Mutating a nanobody against a DUF559 domain-containing protein

The target is a DUF559 domain-containing protein from Alphaproteobacteria.

Target sequence: MVEKRLTGTARKLRGDPTEAEKMLWTRLRAGQIDGFKFVRQFPIGAHVADFACRGARLVIELDGGQHASSDSDAPRTALIEAHGYRVIRFWNHDVLANMDGVLESIRAELMLARNRGPLLP

Starting nanobody, numbered sequentially along the chain: EVQLVESGGRLVRTGGSLRLSCAASGSTSTIYPVGWFRQAPGKEREVVALIGWNTGETWHADFVKGRFTISRDNAKNTVYLQMNSLKPEDTAVYYCAAFGVYKGSPYWGQGTQVTVSS

Computed backbone of the complex, before any changes:
Amino acid sequence: MVEKRLTGTARKLRGDPTEAEKMLWTRLRAGQIDGFKFVRQFPIGAHVADFACRGARLVIELDGGQHASSDSDAPRTALIEAHGYRVIRFWNHDVLANMDGVLESIRAELMLARNRGPLLP
Amino acid sequence: EVQLVESGGRLVRTGGSLRLSCAASGSTSTIYPVGWFRQAPGKEREVVALIGWNTGETWHADFVKGRFTISRDNAKNTVYLQMNSLKPEDTAVYYCAAFGVYKGSPYWGQGTQVTVSS
Repeated sequence: MVEKRLTGTARKLRGDPTEAEKMLWTRLRAGQIDGFKFVRQFPIGAHVADFACRGARLVIELDGGQHASSDSDAPRTALIEAHGYRVIRFWNHDVLANMDGVLESIRAELMLARNRGPLLP
Repeated sequence: EVQLVESGGRLVRTGGSLRLSCAASGSTSTIYPVGWFRQAPGKEREVVALIGWNTGETWHADFVKGRFTISRDNAKNTVYLQMNSLKPEDTAVYYCAAFGVYKGSPYWGQGTQVTVSS
């Protein structure tokens, strides 16, 4: 897959973020959580992840809650994991209504990532 | 939904040992980290130790390294905290928490009191 095409798509999506995406970004940006750097609309494989921290190999995705079963989530998760990333997901309403809980979850993943060694080639 | 029930908290003397248990029920917790947190009166809740969902990776706060060990038994859906060389400053309510993929808030247990007397 050509990452150049996906980078262009990621920029378009960053131009129209949801309210939840905007709120979470204000807490992730500029290394605010223990110095971990996040980027928005991260191209990975054929997909664009809402947020990623490359240093921790962590992808964060936000969801509007419109699907109860996720045939699209399973292939997407498998692709992201094949690139060496963990995926965590939050409902938009949790970001809007309970940012503290969301940040606790993100922080827990980042703390575990600090103890990981470098991924092999 | 996931329910977490802590047990094992009690009064012990300085230098003593104690093992806490966190039994998880409901949806399995194998896809998220689980951790132990503590809160002493008048203080903010602080993370003590974490254990990873699929890997068994662990993390321990510096103030408990060498003294506390987190572990899990996946067959029993239970996470443990072995606490050795206890000090009075370890006195707190200890909570376990489970973090989920599509759960915005962690699941919290009700807490178990650990009191370390001099």

All structures here are computed models of target and binder together, and all binding outcomes are predicted from them rather than measured.

1. L50W is predicted to render the binder far less potent at binding the target. In the parent, here the starting sequence, Leu50 of CDR2 rests against the target's helical residues Ala108, Met111 and Leu112. The mutant cannot be placed reliably on the target, so its contacts are unknown. Tryptophan is probably too bulky for a hydrophobic patch that leucine already fits. Leu50 stays.

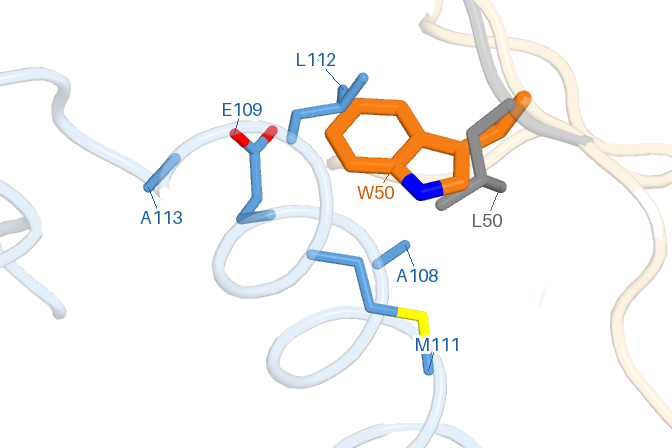
L50W laid onto the parent's pose, with the old side chain in gray, the new one in orange, and target residues Ala108, Glu109, Met111, Leu112 and Ala113 in blue. Dashes in these pictures mark polar contacts in a single prediction; some don't hold up in repeat predictions, and the text doesn't count them.

2. If T58A and G100H are introduced into the binder, binding is expected to weaken. Thr58 in CDR2 hydrogen-bonds to target Asn115 through its backbone, while Gly100 in CDR3 has no consistent contact. The mutant's modeled position is too uncertain to interpret. Alanine could make the same backbone bond, which casts suspicion on histidine crowding or reshaping CDR3, but the effects cannot be separated. Neither mutation is kept.

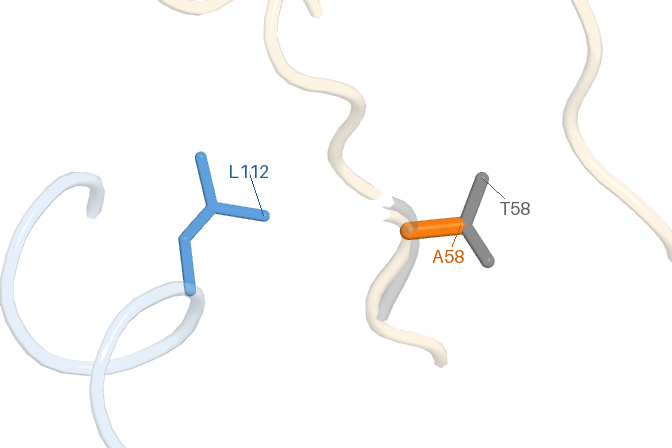
T58A beside target Leu112.

3. For binding to the target, Y102R is predicted to be favorable. Tyr102 in CDR3 hydrogen-bonds to the target's Asp63 and Asp73. Arginine forms salt bridges with them instead, while retaining the packing on target Arg89 and Trp91 and the backbone pairing with Arg89. Matching the acidic side chains with a positive charge apparently outweighs any repulsion from Arg89. This mutant becomes the parent.

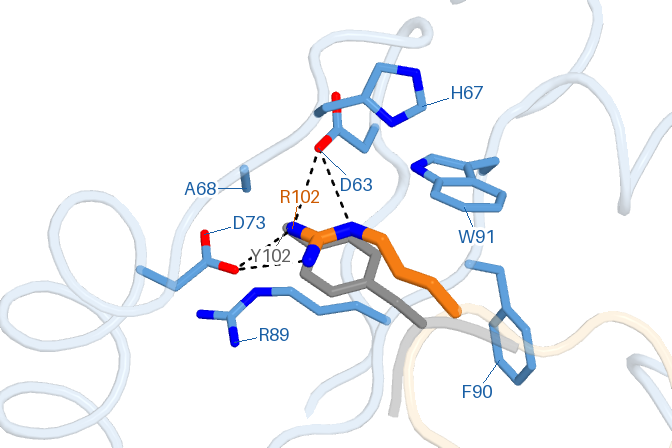
Y102R among target residues including Asp63, Asp73, Arg89 and Trp91.

4. The modeled complex bearing G52F is likely far looser than the parent's. Gly52 in CDR2 only grazes target Leu112, and no dependable arrangement emerges with phenylalanine. Light contact need not mean spare room: glycine has no side chain to accommodate, and a ring here may collide with the target or distort the loop. The parent is retained.

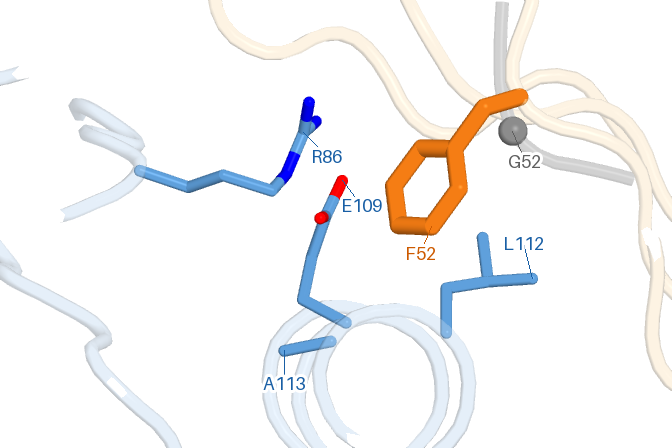
G52F near target Arg86, Glu109, Leu112 and Ala113.

5. With G52N and G104Y, predicted binding goes down. Asn52 brushes target Arg86 as well as Leu112. In CDR3, Gly104 makes backbone hydrogen bonds to target Asp94, Asn98 and Val102. Tyrosine exchanges these for packing against target Phe90, Gly101 and Val102 and a backbone bond to target Ser105, while binder Tyr32 gains contact with Arg86. The lost bonds or the added bulk at either position might outweigh these gains. Both mutations are dropped.

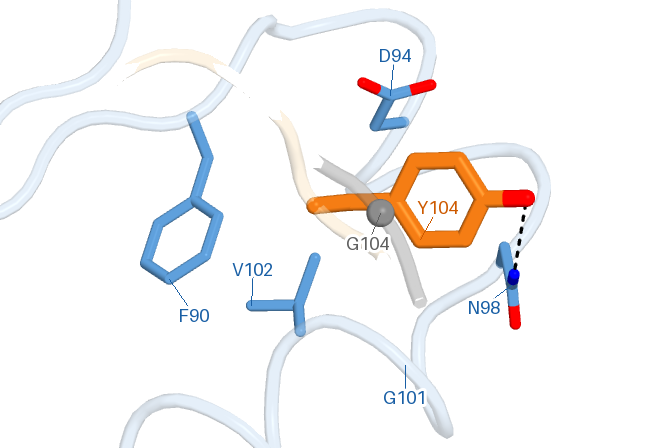
G104Y with target Phe90, Asp94, Asn98, Gly101 and Val102.

6. T58Y leaves the binder neither more nor less potent in the prediction. Tyrosine preserves the backbone hydrogen bond that threonine makes to target Asn115. A main-chain contact can survive a very different side chain, which plausibly explains the tolerance. Thr58 remains.

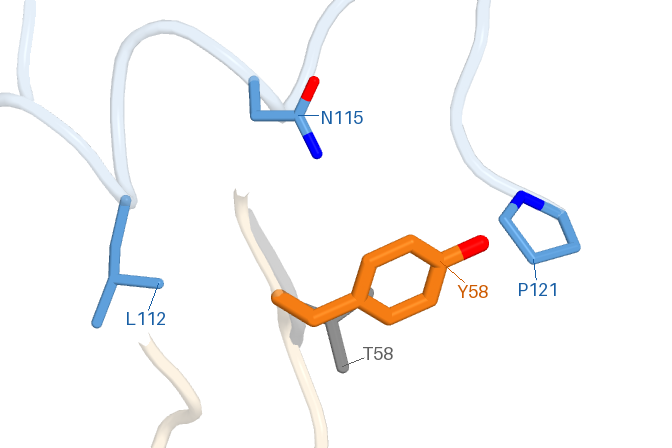
T58Y alongside target Leu112, Asn115 and Pro121.

7. If W59F and G104P are introduced, binding is expected to improve. Phe59 in CDR2 covers target Met111 and Leu112, as tryptophan does. Pro104 gives up glycine's backbone bonds, nestles against target Phe90, Asp94, Gly101 and Val102, and bonds through its backbone to target Ser105. Elsewhere, binder Tyr32 meets target Arg86 and Glu109, and binder Ser105 hydrogen-bonds to target Asn98. Proline may offer compact packing and a stiffer loop, although this mutant does not isolate its effect. Both mutations pass into the new parent.

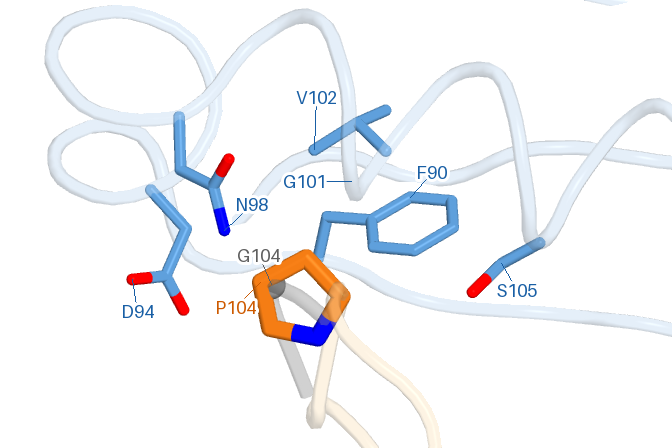
G104P with target Phe90, Asp94, Asn98, Gly101, Val102 and Ser105.

8. The computed effect of S105G on binding is favorable. This CDR3 position loses serine's hydrogen bond to target Asn98, but glycine pairs with the backbone of target Gly101. It also takes over from binder Pro104 the backbone bond to the target's own Ser105. Removing the side chain probably lets the loop settle more comfortably against the helix. The mutation is carried forward.

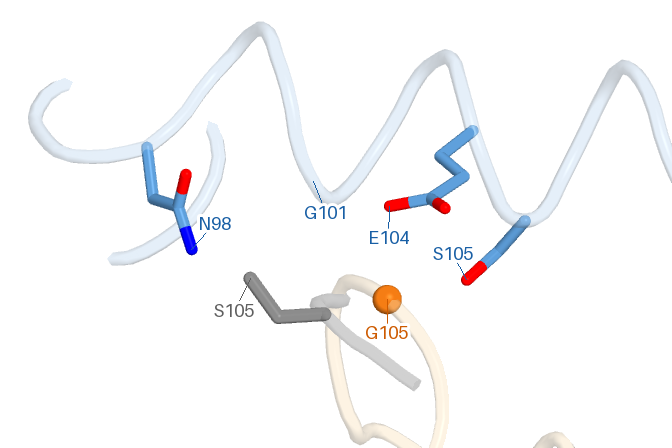
S105G in the binder, near target Asn98, Gly101, Glu104 and Ser105.

9. The complex bearing G52V and R102W is predicted to be looser than the parent's. Val52 contacts target Leu112 more fully than glycine does, but binder Pro33 loses touch with target Ala108. Trp102 lies against target Asp63, Arg89, Phe90 and Trp91 and pairs with the Arg89 backbone, yet lacks arginine's salt bridges to Asp63 and Asp73. Losing the charge match is a plausible cause, though valine may contribute. The parent stands.

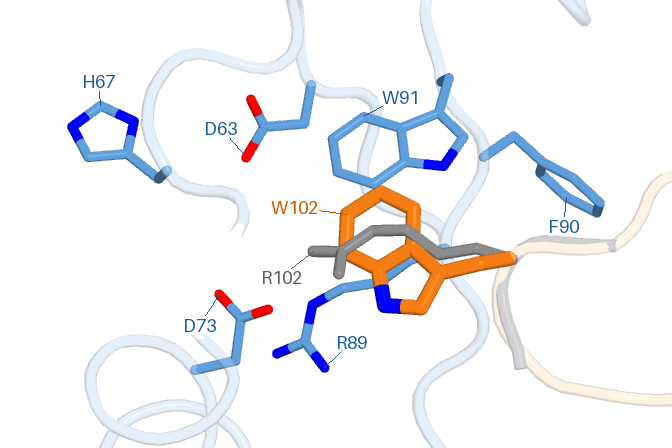
R102W among target residues including Asp63, Asp73, Arg89, Phe90 and Trp91.

10. With Y32R and P33I, both in CDR1, predicted binding goes up. Tyr32 makes only glancing contact with target Arg86. Arg32 sits near that like charge, but packs against target Ile88 and forms a salt bridge with target Glu109. Ile33 keeps proline's contacts with target Ala108, Glu109 and Leu112. The gain could come from the salt bridge, a better hydrophobic fit, or both. This double mutant becomes the parent.

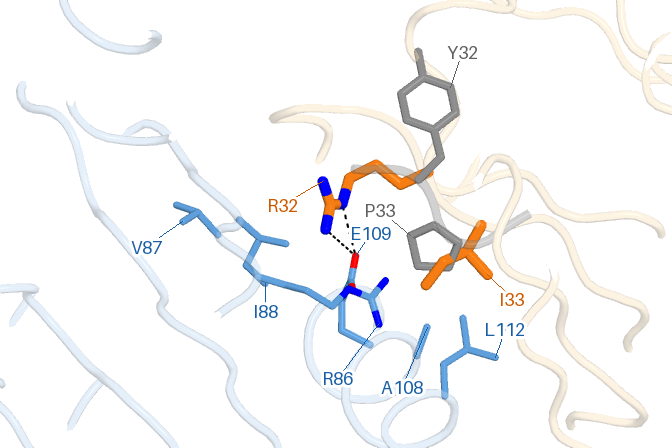
Y32R and P33I with target residues including Arg86, Ile88, Ala108, Glu109 and Leu112.

11. I33R is predicted to make the binder less potent. Arginine still lies against target Glu109 and Leu112 and adds a salt bridge to Glu109, while binder Pro104 picks up target Asn98. However, Arg33 loses isoleucine's contact with target Ala108 and approaches the positive target Arg86. Because binder Arg32 already pairs with Glu109, another charge may bring too little to pay for repulsion and lost nonpolar packing. Ile33 stays.

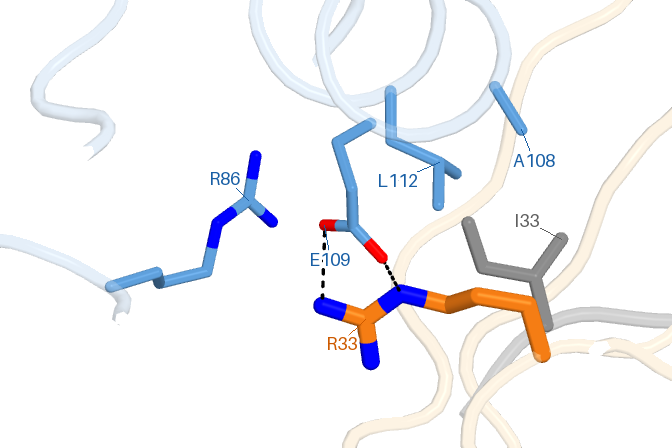
I33R near target Arg86, Ala108, Glu109 and Leu112.

12. If T58Q is introduced, binding is expected to stay about the same. In this parent, Thr58 merely skims target Leu112, and glutamine makes similarly faint contact with target Leu112 and Asn115. Together with T58Y, this suggests that the side chain contributes little. The mutation is not kept.

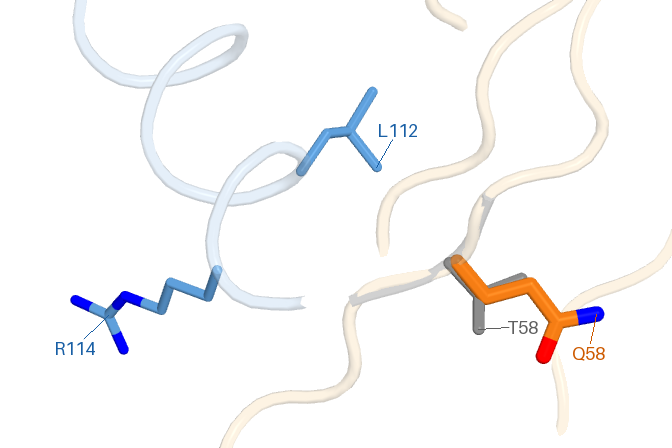
T58Q beside target Leu112 and Arg114.

13. T55S with F59W has no appreciable computed effect on binding. Neither threonine nor serine at CDR2 position 55 engages the target consistently, and Trp59 covers target Met111 and Leu112 just as Phe59 does. Either aromatic ring seems to serve, which points indirectly to G104P as the main contributor in mutant 7. The parent keeps Thr55 and Phe59.

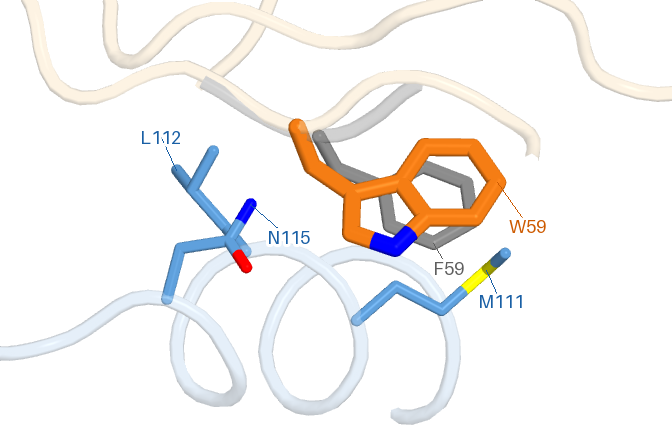
F59W against target Met111, Leu112 and Asn115.

14. The modeled complex bearing E57D and P106L is likely looser than the parent's. Glu57 in CDR2 forms a salt bridge with target Arg86, whereas the shorter aspartate pairs with target Arg116. In CDR3, Pro106 rests on target Glu104, which leucine hardly reaches. Binder Gly105 also loses its backbone bond to target Ser105, although binder Pro104 gains contact with target Asn98. The changed charge partner or a less well-seated CDR3 could be responsible. Neither mutation is retained.

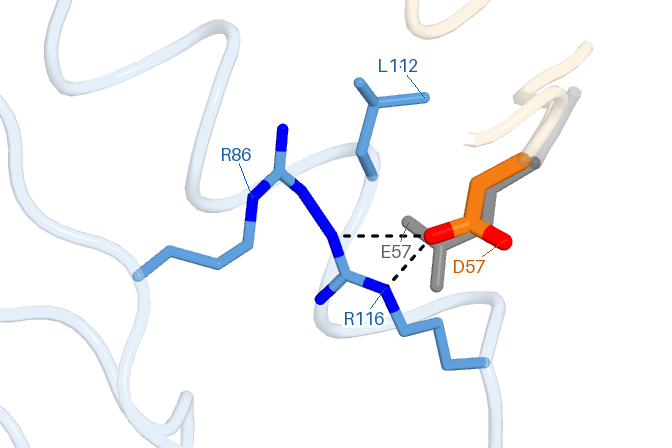
E57D with target Arg86, Leu112 and Arg116.

15. With F59L and F99T, predicted binding goes down sharply. Leu59 keeps target Met111 but trades Leu112 for Asn115. Phe99 in CDR3 spans target Glu104, Ser105 and Ala108, whereas threonine only grazes Ser105 and Ala108. Binder Leu50 also loses Ala108, and binder Gly105 its bond to target Ser105. New contacts from binder Arg102 to target Asp63, and from binder Pro104 to target Asn98 and Val102, do not compensate. Removing the aromatic rings probably leaves the helix poorly covered, though each mutation's share is unknown. The parent is unchanged.

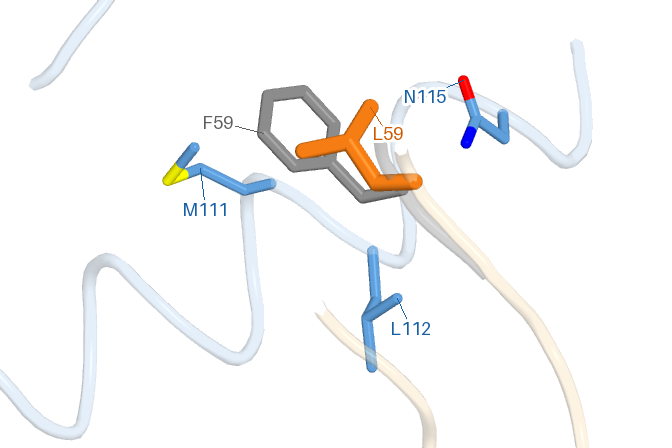
F59L near target Met111, Leu112 and Asn115.

16. P104I is predicted to render the binder far less potent. Proline sits against target Asp94, Gly101 and Val102; isoleucine loses Val102 but adds target Phe90 and Asn98. These contacts alone do not explain so large a drop. As the Tyr104 mutant also fares poorly, the site may need a compact residue that supports the loop's shape. Pro104 stays.

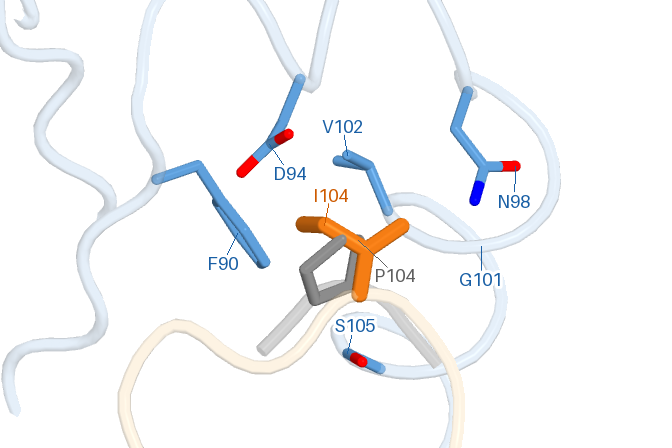
P104I with target Phe90, Asp94, Asn98, Gly101, Val102 and Ser105.

The highest-ranked design is mutant 10, which carries Y32R, P33I, W59F, Y102R, G104P and S105G. Its interface is modeled with confidence, and it is predicted to bind far better than the starting nanobody.

Final sequence: EVQLVESGGRLVRTGGSLRLSCAASGSTSTIRIVGWFRQAPGKEREVVALIGWNTGETFHADFVKGRFTISRDNAKNTVYLQMNSLKPEDTAVYYCAAFGVRKPGPYWGQGTQVTVSS

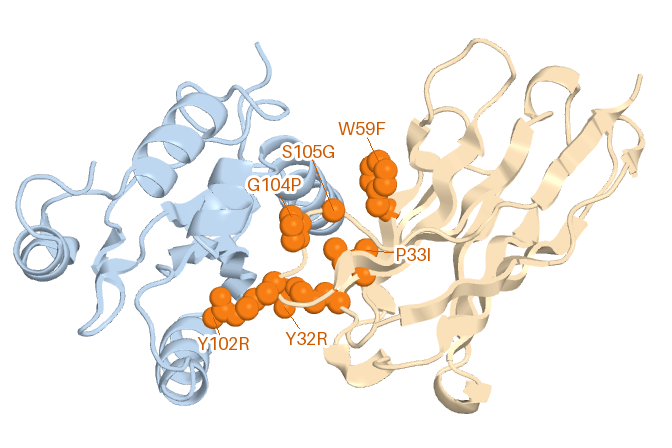
The whole final complex, with the target in pale blue, the binder in pale orange, and side chains that differ from the start as orange spheres.

Against this target, the predictions favor hydrophobic coverage of the helix face bearing Ala108, Met111 and Leu112. The binder supplies it with Ile33, framework Val47, Leu50, Phe99 and either phenylalanine or tryptophan at 59. They also favor well-placed charges. The clearest case is binder Arg102 facing target Asp63 and Asp73. Binder Arg32 pairing with target Glu109, and binder Glu57 with target Arg86, draw their support only from double mutants. In CDR3, the preferred stretch is Pro104, Gly105 and Pro106, which combines compact packing with backbone hydrogen bonds. Binder position 58 tolerates tyrosine or glutamine without benefit.

The predictions disfavor tryptophan at binder position 50, phenylalanine at 52, isoleucine at 104 and arginine at 33. Less directly, the double mutants argue for keeping glycine at 52 and 100, and against removing the aromatic rings at 59 and 99 together. Overall, they favor side chains matched to the local space and charge over those that simply add contacts.